The target is the DNA-directed RNA polymerase subunit beta from Nocardia, or possibly one domain of it.

Target sequence: MTAPTPPVPLGDTPPTRCAFYRRVCDLPARIDPPELGRIIVRADHIAALVMPSALGRAVHADLQHCHRLDAVPATGPVLAHPRSGRWTFLIRPDLPDDTALFTEMFRLDITITRPGATLALPSPTDRGEHFRRWIHLPHNPFRPSGLTVLDSLRACTARTGWLRTPITGPRP

Starting antibody Fv, numbered sequentially along each chain: VH: QVQLVQSGAEVKKPGASVKVSCKAFGYTSNEYRMHWVRQAPGQGLEWVGWILPVIGDTNYAQKFQGRVTMTRDTSISTAYMELSRLRSDDTAVYYCARMSLNRKEAKIHQYWGQGTMVTVSS VL: DIQMTQSPSSVSASVGDRVTIACRASQSVGGYVNWYQQRPGKAPQLLIYAANILQSGVPSRFSGSGSGTDFTLTINSLQPEDFATYYCQQTSSTTRTFGGGTKLEIK

Predicted starting complex, target first:
Amino acid sequence: MTAPTPPVPLGDTPPTRCAFYRRVCDLPARIDPPELGRIIVRADHIAALVMPSALGRAVHADLQHCHRLDAVPATGPVLAHPRSGRWTFLIRPDLPDDTALFTEMFRLDITITRPGATLALPSPTDRGEHFRRWIHLPHNPFRPSGLTVLDSLRACTARTGWLRTPITGPRP
Amino acid sequence: QVQLVQSGAEVKKPGASVKVSCKAFGYTSNEYRMHWVRQAPGQGLEWVGWILPVIGDTNYAQKFQGRVTMTRDTSISTAYMELSRLRSDDTAVYYCARMSLNRKEAKIHQYWGQGTMVTVSS
Amino acid sequence: DIQMTQSPSSVSASVGDRVTIACRASQSVGGYVNWYQQRPGKAPQLLIYAANILQSGVPSRFSGSGSGTDFTLTINSLQPEDFATYYCQQTSSTTRTFGGGTKLEIK
Repeated sequence: MTAPTPPVPLGDTPPTRCAFYRRVCDLPARIDPPELGRIIVRADHIAALVMPSALGRAVHADLQHCHRLDAVPATGPVLAHPRSGRWTFLIRPDLPDDTALFTEMFRLDITITRPGATLALPSPTDRGEHFRRWIHLPHNPFRPSGLTVLDSLRACTARTGWLRTPITGPRP
Repeated sequence: QVQLVQSGAEVKKPGASVKVSCKAFGYTSNEYRMHWVRQAPGQGLEWVGWILPVIGDTNYAQKFQGRVTMTRDTSISTAYMELSRLRSDDTAVYYCARMSLNRKEAKIHQYWGQGTMVTVSS
Repeated sequence: DIQMTQSPSSVSASVGDRVTIACRASQSVGGYVNWYQQRPGKAPQLLIYAANILQSGVPSRFSGSGSGTDFTLTINSLQPEDFATYYCQQTSSTTRTFGGGTKLEIK
């Protein structure tokens, strides 16, 4: 007589979540500091575009729509930072090092992560609606090209006037 | 100017396998799904499945589960579809196809291979 | 897999006519239906995506409508070059499904 395999404990703890990020999502996550259960990754072999949540919603919706039409690659991981009102799109680190690009992103209130920057990922210790959470949960190693997300955000901003404030003339 | 070029016609016996290739030329990306669609003589279009070349993920129509395997070699921009345990009703033209979005033109570009005739007969 | 039922299977019409082709999904596909035109001996060509958006270069006499489970392709003022077979396809699920096709014959 063979007993059924017991159910795997559904322990969603900082160690098990971090292992999921490392093994399933190919994110080099670690817990730091351990006593807080904070999960981080350095932006060495990944990058991110960080944008206001309103633009983030538009870009995410655009990418999902186009993906169902096979017109763009698979949708990548997207997380929200409710305290700052920003959405983070994880991307491959393939955006050009181009001053015009950084100026364009600054005008739209978009940050491109710098090499070596630390990114916080959602952790089970993140409680309440003011903590980071996944808008689109990663479930494999896929991250889109930064150019795919860039093309989407340019399309979204060209039609809606999403400019933060034009930078005209030098600052004192 | 993307072009998809498929391998040549094949004649196979029932029970054999066939592997059709689809090579992409021009400015292409491994991040777009490559679809396979077949059409038996005088019949309609039938979706076989897709592969996402960048990570190798696949999805197949229920009818082909267990008989079809889609693979790719990203170093030569080539996708493959292998169909096993062939029978006479697998006789068809097999197409590869992919789409891409051109946001400047606000249009979707669709590219099809020329088709590969696979004939299954004794 | 979502089933796509297309009707009629064939239709004969004269130049100048309006032709309507129907497609029904076995479950809701939202607005994710494409329409294709296929001429004899050629690969299919996309006419309409997302139920109602014309592909660039497609004449305005073609239109698509519907959402959920019921979709139509309409050809206004039929032209001789519109002789072809037309297919619907759902793209809502990760699997795709074509309809059975509608052969349009010009009288």

Every structure and binding outcome here is computed rather than measured.

## Round 1: VH 53 and 54

Introduced into VH, P to F at position 53 and V to I at position 54 improve the predicted affinity. Position 53 has no steady contact either way, and position 54 stays against target F142. The pose shifts, however, and VH E31 and R33 gain hydrogen bonds to the target backbone at S145 and P73, respectively. The benefit of these CDR-H2 swaps may therefore be indirect. Both carry forward.

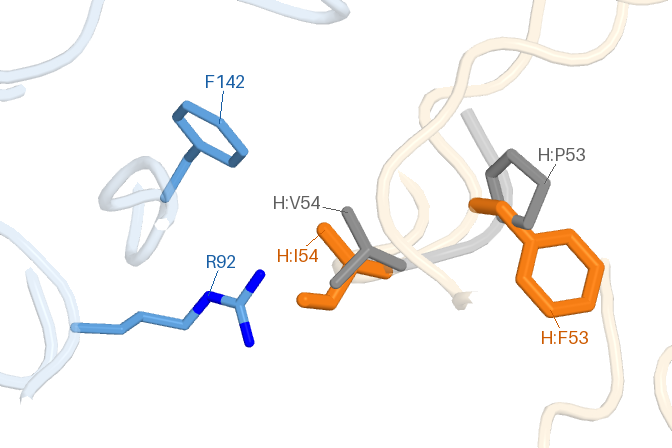
VH P to F at 53 and V to I at 54 near target R92 and F142, with old side chains gray, new ones orange and target residues blue. Dashes in these pictures mark polar contacts in a single prediction; the text counts only contacts that most of the models share.

## Round 2: VH 31 and 103

In VH, E to A at position 31 and R to K at position 103 greatly weaken predicted binding. Alanine only grazes target P73, giving up the salt bridge to R92 and the hold on F142, P144 and S145. In CDR-H3, lysine keeps the salt bridge to target D151 but loses D62, perhaps because it lacks arginine's broad charged group. Either loss could be responsible.

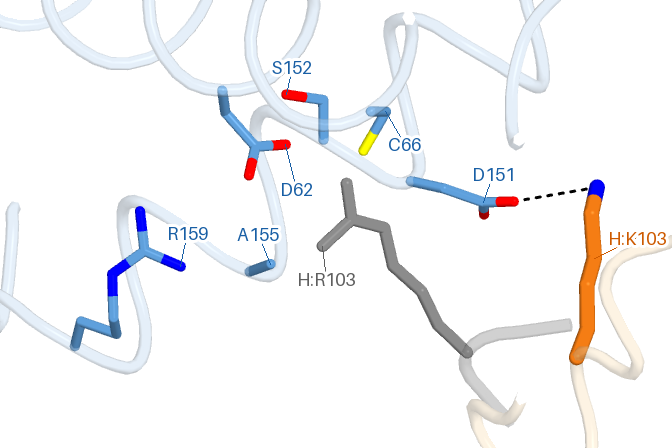
VH R to K at 103, with target D62, D151 and R159.

## Round 3: VL 32 and 49

With Y to N at VL position 32 and Y to I at VL position 49, the binder is a far weaker predicted hit than the best design so far. VL Y32 hydrogen-bonds to target H65 and lies against H65, R68 and L69, whereas asparagine holds none of them. Framework position 49 still touches target L69, so the missing ring at 32 is the likelier cause.

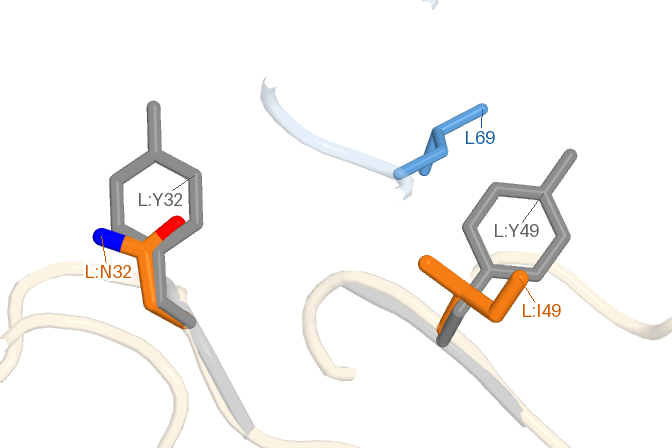
VL Y to N at 32 and Y to I at 49 near target L69, with the old binder laid onto the new pose.

## Round 4: VH 33 and 57

Changing R to N at VH position 33 and D to R at VH position 57 seems to do little to predicted binding. N33 keeps the backbone hydrogen bond to target P73 but drops arginine's bonds to H67 and D70. R57 loses the hydrogen bond to target N140. In the shifted pose VH W50 meets target H67, which may compensate. Neither swap is kept.

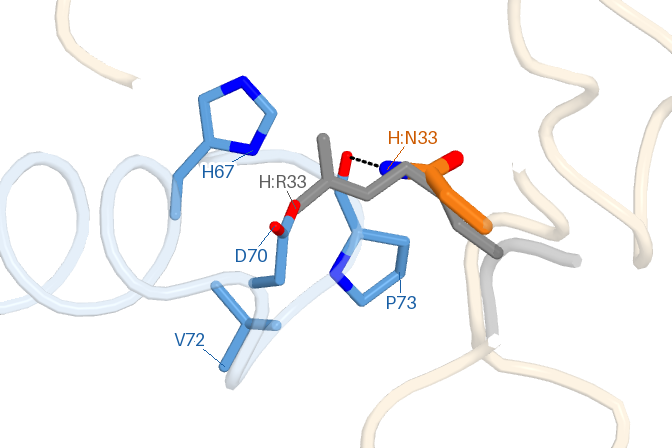
VH R to N at 33, with target H67, D70 and P73.

## Round 5: VH 99 and VL 49

As for M to L at VH position 99 and Y to E at VL position 49, the binder ends up binding worse in the model. Leucine touches target D70 as methionine does, but glutamate loses tyrosine's contact with target L69. A charged side chain is probably a poor partner for that hydrophobic residue.

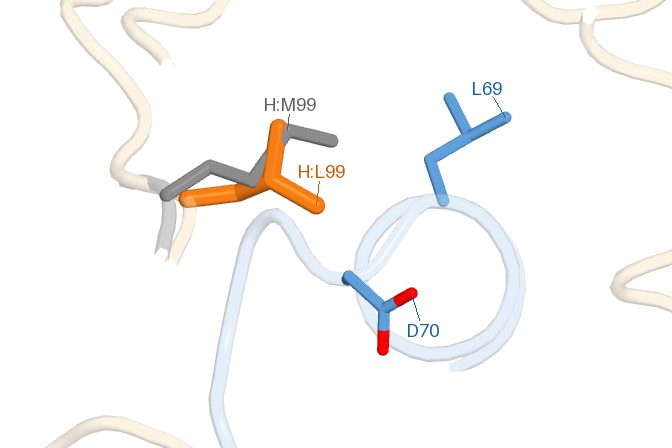
VH M to L at 99, with target L69 and D70.

## Round 6: VH 31 and 55, VL 94

With E to S at VH position 31, I to D at VH position 55 and T to S at VL position 94, predicted affinity sinks far below the best design so far. S31 keeps only target P73, losing the R92 salt bridge. D55 leaves target F142 and merely brushes N140, and VH D57 loses N140 too. VL position 94 has no steady contact either way, which points toward the VH swaps.

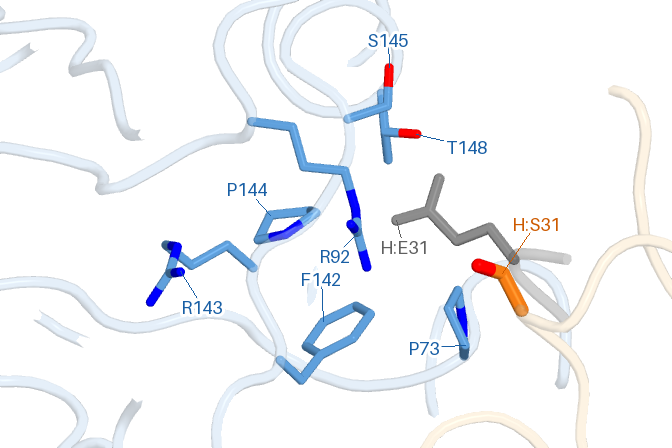
VH E to S at 31, with target P73, R92 and S145.

## Round 7: VH 55, VL 53 and 55

Introduced together, I to D at VH position 55, I to T at VL position 53 and Q to A at VL position 55 badly compromise predicted affinity. Neither VL position engages the target before or after. VH I55 rests on target N140 and F142, while aspartate hardly reaches F142, and VH D57 again loses N140. The likely problem is replacing a hydrophobic side chain with a carboxylate beside an aromatic ring.

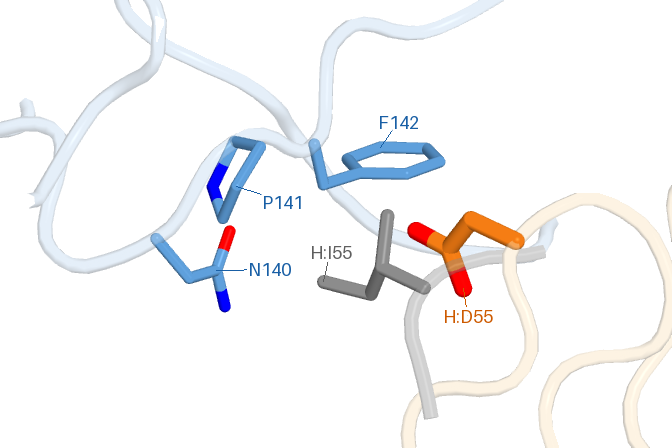
VH I to D at 55, with target N140, P141 and F142.

## Round 8: VH 103 and VL 91

In the CDR3 loops, R to Y at VH position 103 and T to E at VL position 91 sharply weaken predicted binding. The variant cannot be placed reliably, so its contacts are unknown. Tyrosine cannot replace arginine's salt bridges to target D62 and D151, and glutamate may disrupt threonine's hydrogen bond to the target R68 backbone.

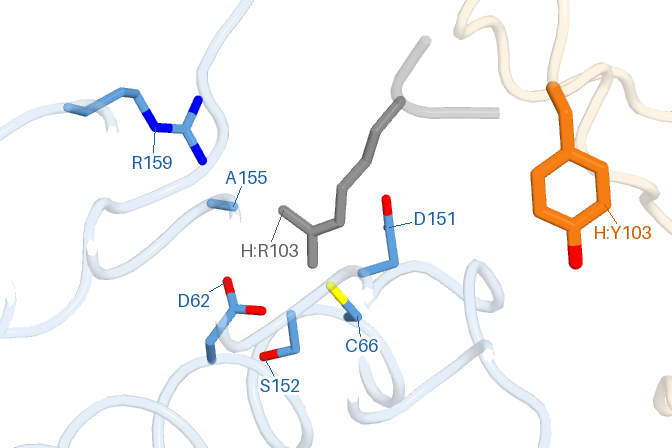
VH R to Y at 103 near target D62 and D151, with the variant laid onto the earlier pose.

## Round 9: VH 108 and VL 94

With I to L at VH position 108 and T to S at VL position 94, the binder is a stronger predicted hit than the best design so far. There, I108 has no steady contact, whereas L108 reaches target A71 and L163 in a shifted pose. Leucine's different branching may suit this hydrophobic patch. VL 94 still has no steady partner, though its contribution is not isolated. Both swaps carry forward.

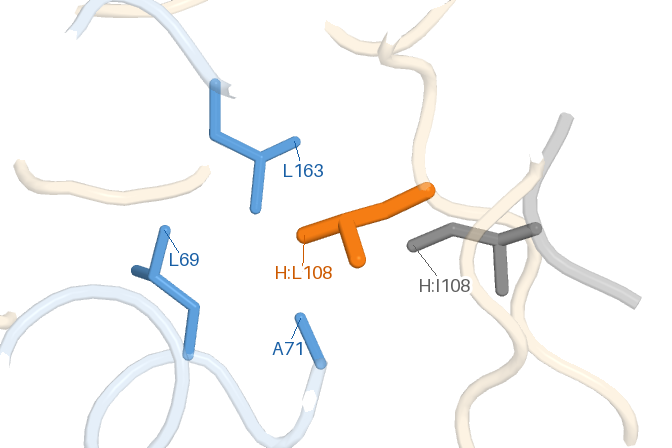
VH I to L at 108, with target L69, A71 and L163.

## Round 10: VH 33 and 101

Changing R to D at VH position 33 and L to I at VH position 101 seems to hurt predicted binding badly. D33 loses the bonds to target H67 and D70. Asparagine also loses them in round 4 without a net penalty, so repulsion from D70 may be the extra cost. I101 also gives up leucine's contacts with target A71 and W162, just skimming C66.

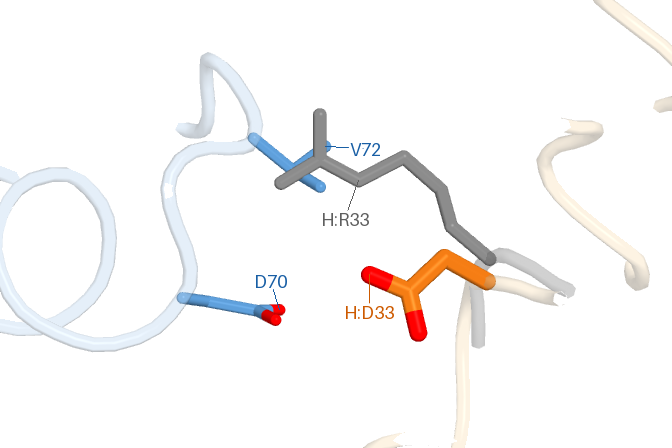
VH R to D at 33 near target D70 and V72, with the old binder laid onto the new pose.

## Round 11: VH 33, 54 and 99

As for R to N at position 33, I to Q at position 54 and M to Y at position 99, all in VH, the binder ends up binding better in the model. N33 trades target H67 and D70 for contact with P73 and a hydrogen bond to its backbone. Q54 and Y99 keep their predecessors' partners, target F142 and D70.

As the pose shifts, VH E31 gains contact with target F142 and P144 and a hydrogen bond to T148. That closer fit may explain the gain, but no single swap can take the credit. All three carry forward.

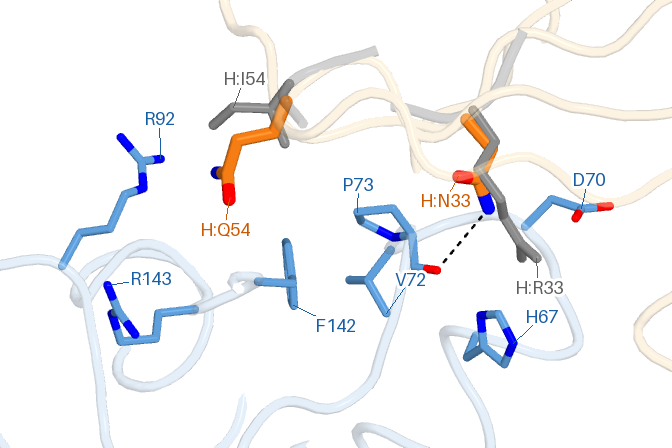
VH R to N at 33 and I to Q at 54, with target H67, D70, P73 and F142.

## Round 12: VH 31 and 55

With E to M at VH position 31 and I to N at VH position 55, expected affinity falls far below the best design so far. Methionine still touches target R92, F142 and S145, but loses glutamate's salt bridge and hydrogen bonds. N55 only grazes target F142, where isoleucine covers N140 through F142. Both sites seem to need suitable chemistry as well as bulk.

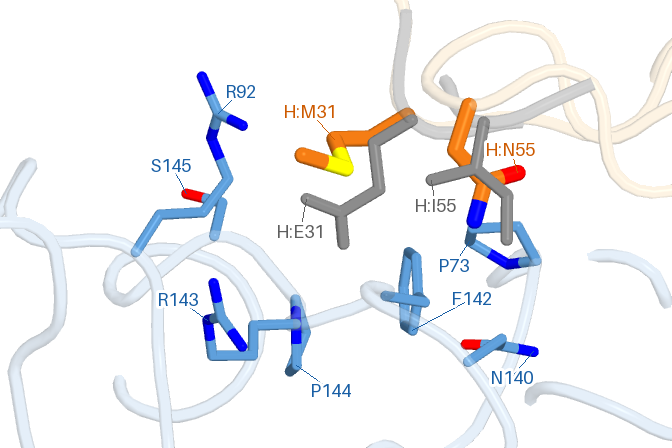
VH E to M at 31 and I to N at 55, with target R92, N140, F142 and S145.

## Round 13: VH 32, 101 and 103

Introduced into VH, Y to F at position 32, L to D at position 101 and R to Q at position 103 severely compromise predicted affinity. No dependable pose emerges. VH Y32 has only a glancing contact with target P73, so the likelier causes are a new charge beside target A71 and the lost salt bridges to D62 and D151.

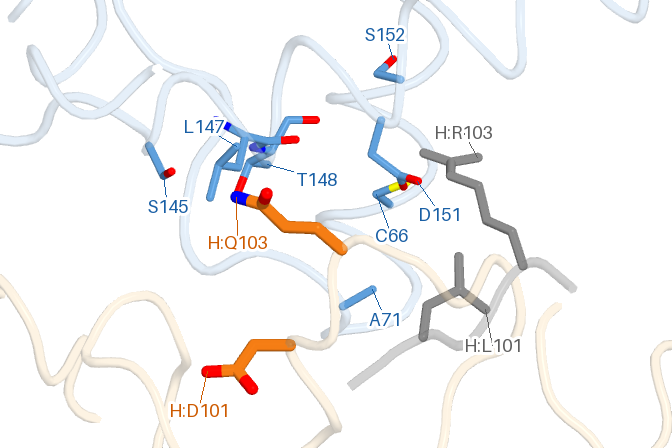
VH R to Q at 103 and L to D at 101 near target A71 and D151, with the variant laid onto the earlier pose.

## Round 14: VH 33, VL 32 and 49

Across both chains, N to Y at VH position 33, Y to G at VL position 32 and Y to F at VL position 49 greatly weaken predicted binding. VH Y33 retains target P73, and VL F49 retains L69. Glycine loses target H65, R68 and L69, echoing round 3. The pose also shifts and breaks the salt bridge from VH E31 to target R92, so the damage may have several sources.

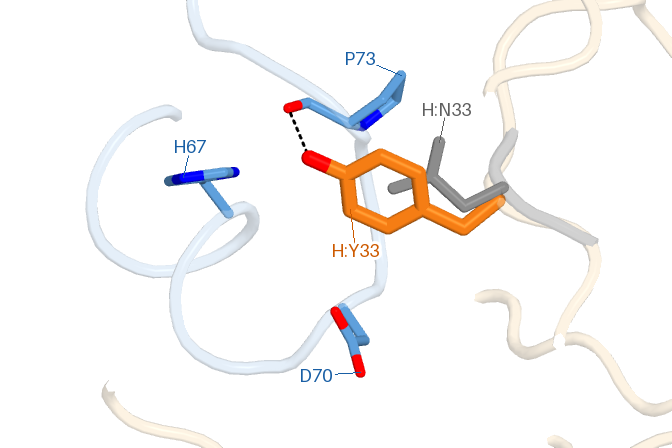
VH N to Y at 33 near target H67, D70 and P73, with the old binder laid onto the new pose.

## Round 15: VH 31 and 55

With E to S at VH position 31 and I to D at VH position 55, predicted affinity drops far below the best design so far. The modelled placement is too uncertain to read. As in round 6, the swaps probably cost the salt bridge to target R92 and the hydrophobic cover on F142.

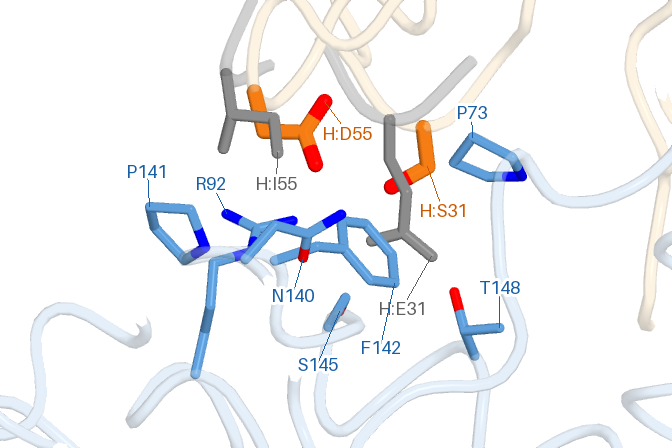
VH E to S at 31 and I to D at 55 near target R92, N140 and F142, with the variant laid onto the earlier pose.

## What the predictions favor

The best design overall comes from round 11 and is predicted to bind far better than the start, with a confidently modelled interface. It differs from the start by VH N33, F53, Q54, Y99 and L108, and VL S94.

Final sequence: VH: QVQLVQSGAEVKKPGASVKVSCKAFGYTSNEYNMHWVRQAPGQGLEWVGWILFQIGDTNYAQKFQGRVTMTRDTSISTAYMELSRLRSDDTAVYYCARYSLNRKEAKLHQYWGQGTMVTVSS VL: DIQMTQSPSSVSASVGDRVTIACRASQSVGGYVNWYQQRPGKAPQLLIYAANILQSGVPSRFSGSGSGTDFTLTINSLQPEDFATYYCQQTSSSTRTFGGGTKLEIK

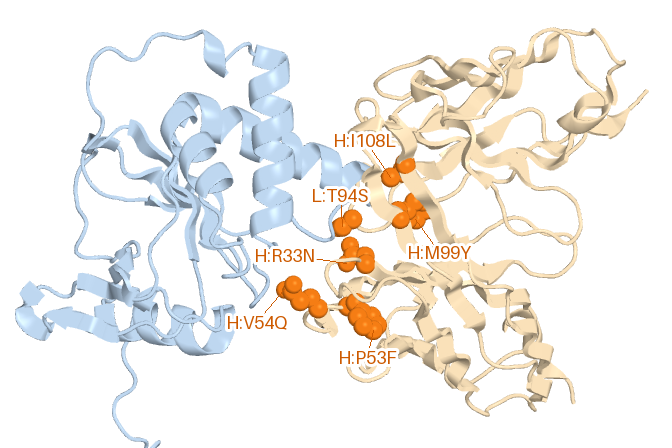
The final complex, with the target pale blue, the binder pale orange and side chains that differ from the start as orange spheres.

The predictions favor matched charges: glutamate at VH 31 for target R92, and arginine at VH 103 for target D62 and D151. Target D70 is held by VH H35 and VL R96, neither of which is varied here.

They also favor isoleucine at VH 55 over target N140 to F142, leucine at VH 101 against A71, and tyrosine at VL 32 along H65, R68 and L69. A hydrophobic or aromatic residue at VL 49 keeps contact with target L69. VH N33, Q54 and Y99 are favored as a set, and VH L108 alongside VL S94.

They disfavor removing the charge at VH 31 or 103, polar residues at VH 55, small residues at VL 32, and acids at VH 33, VH 101, VL 49 or VL 91. Because the swaps come in groups, each single-position preference remains an inference.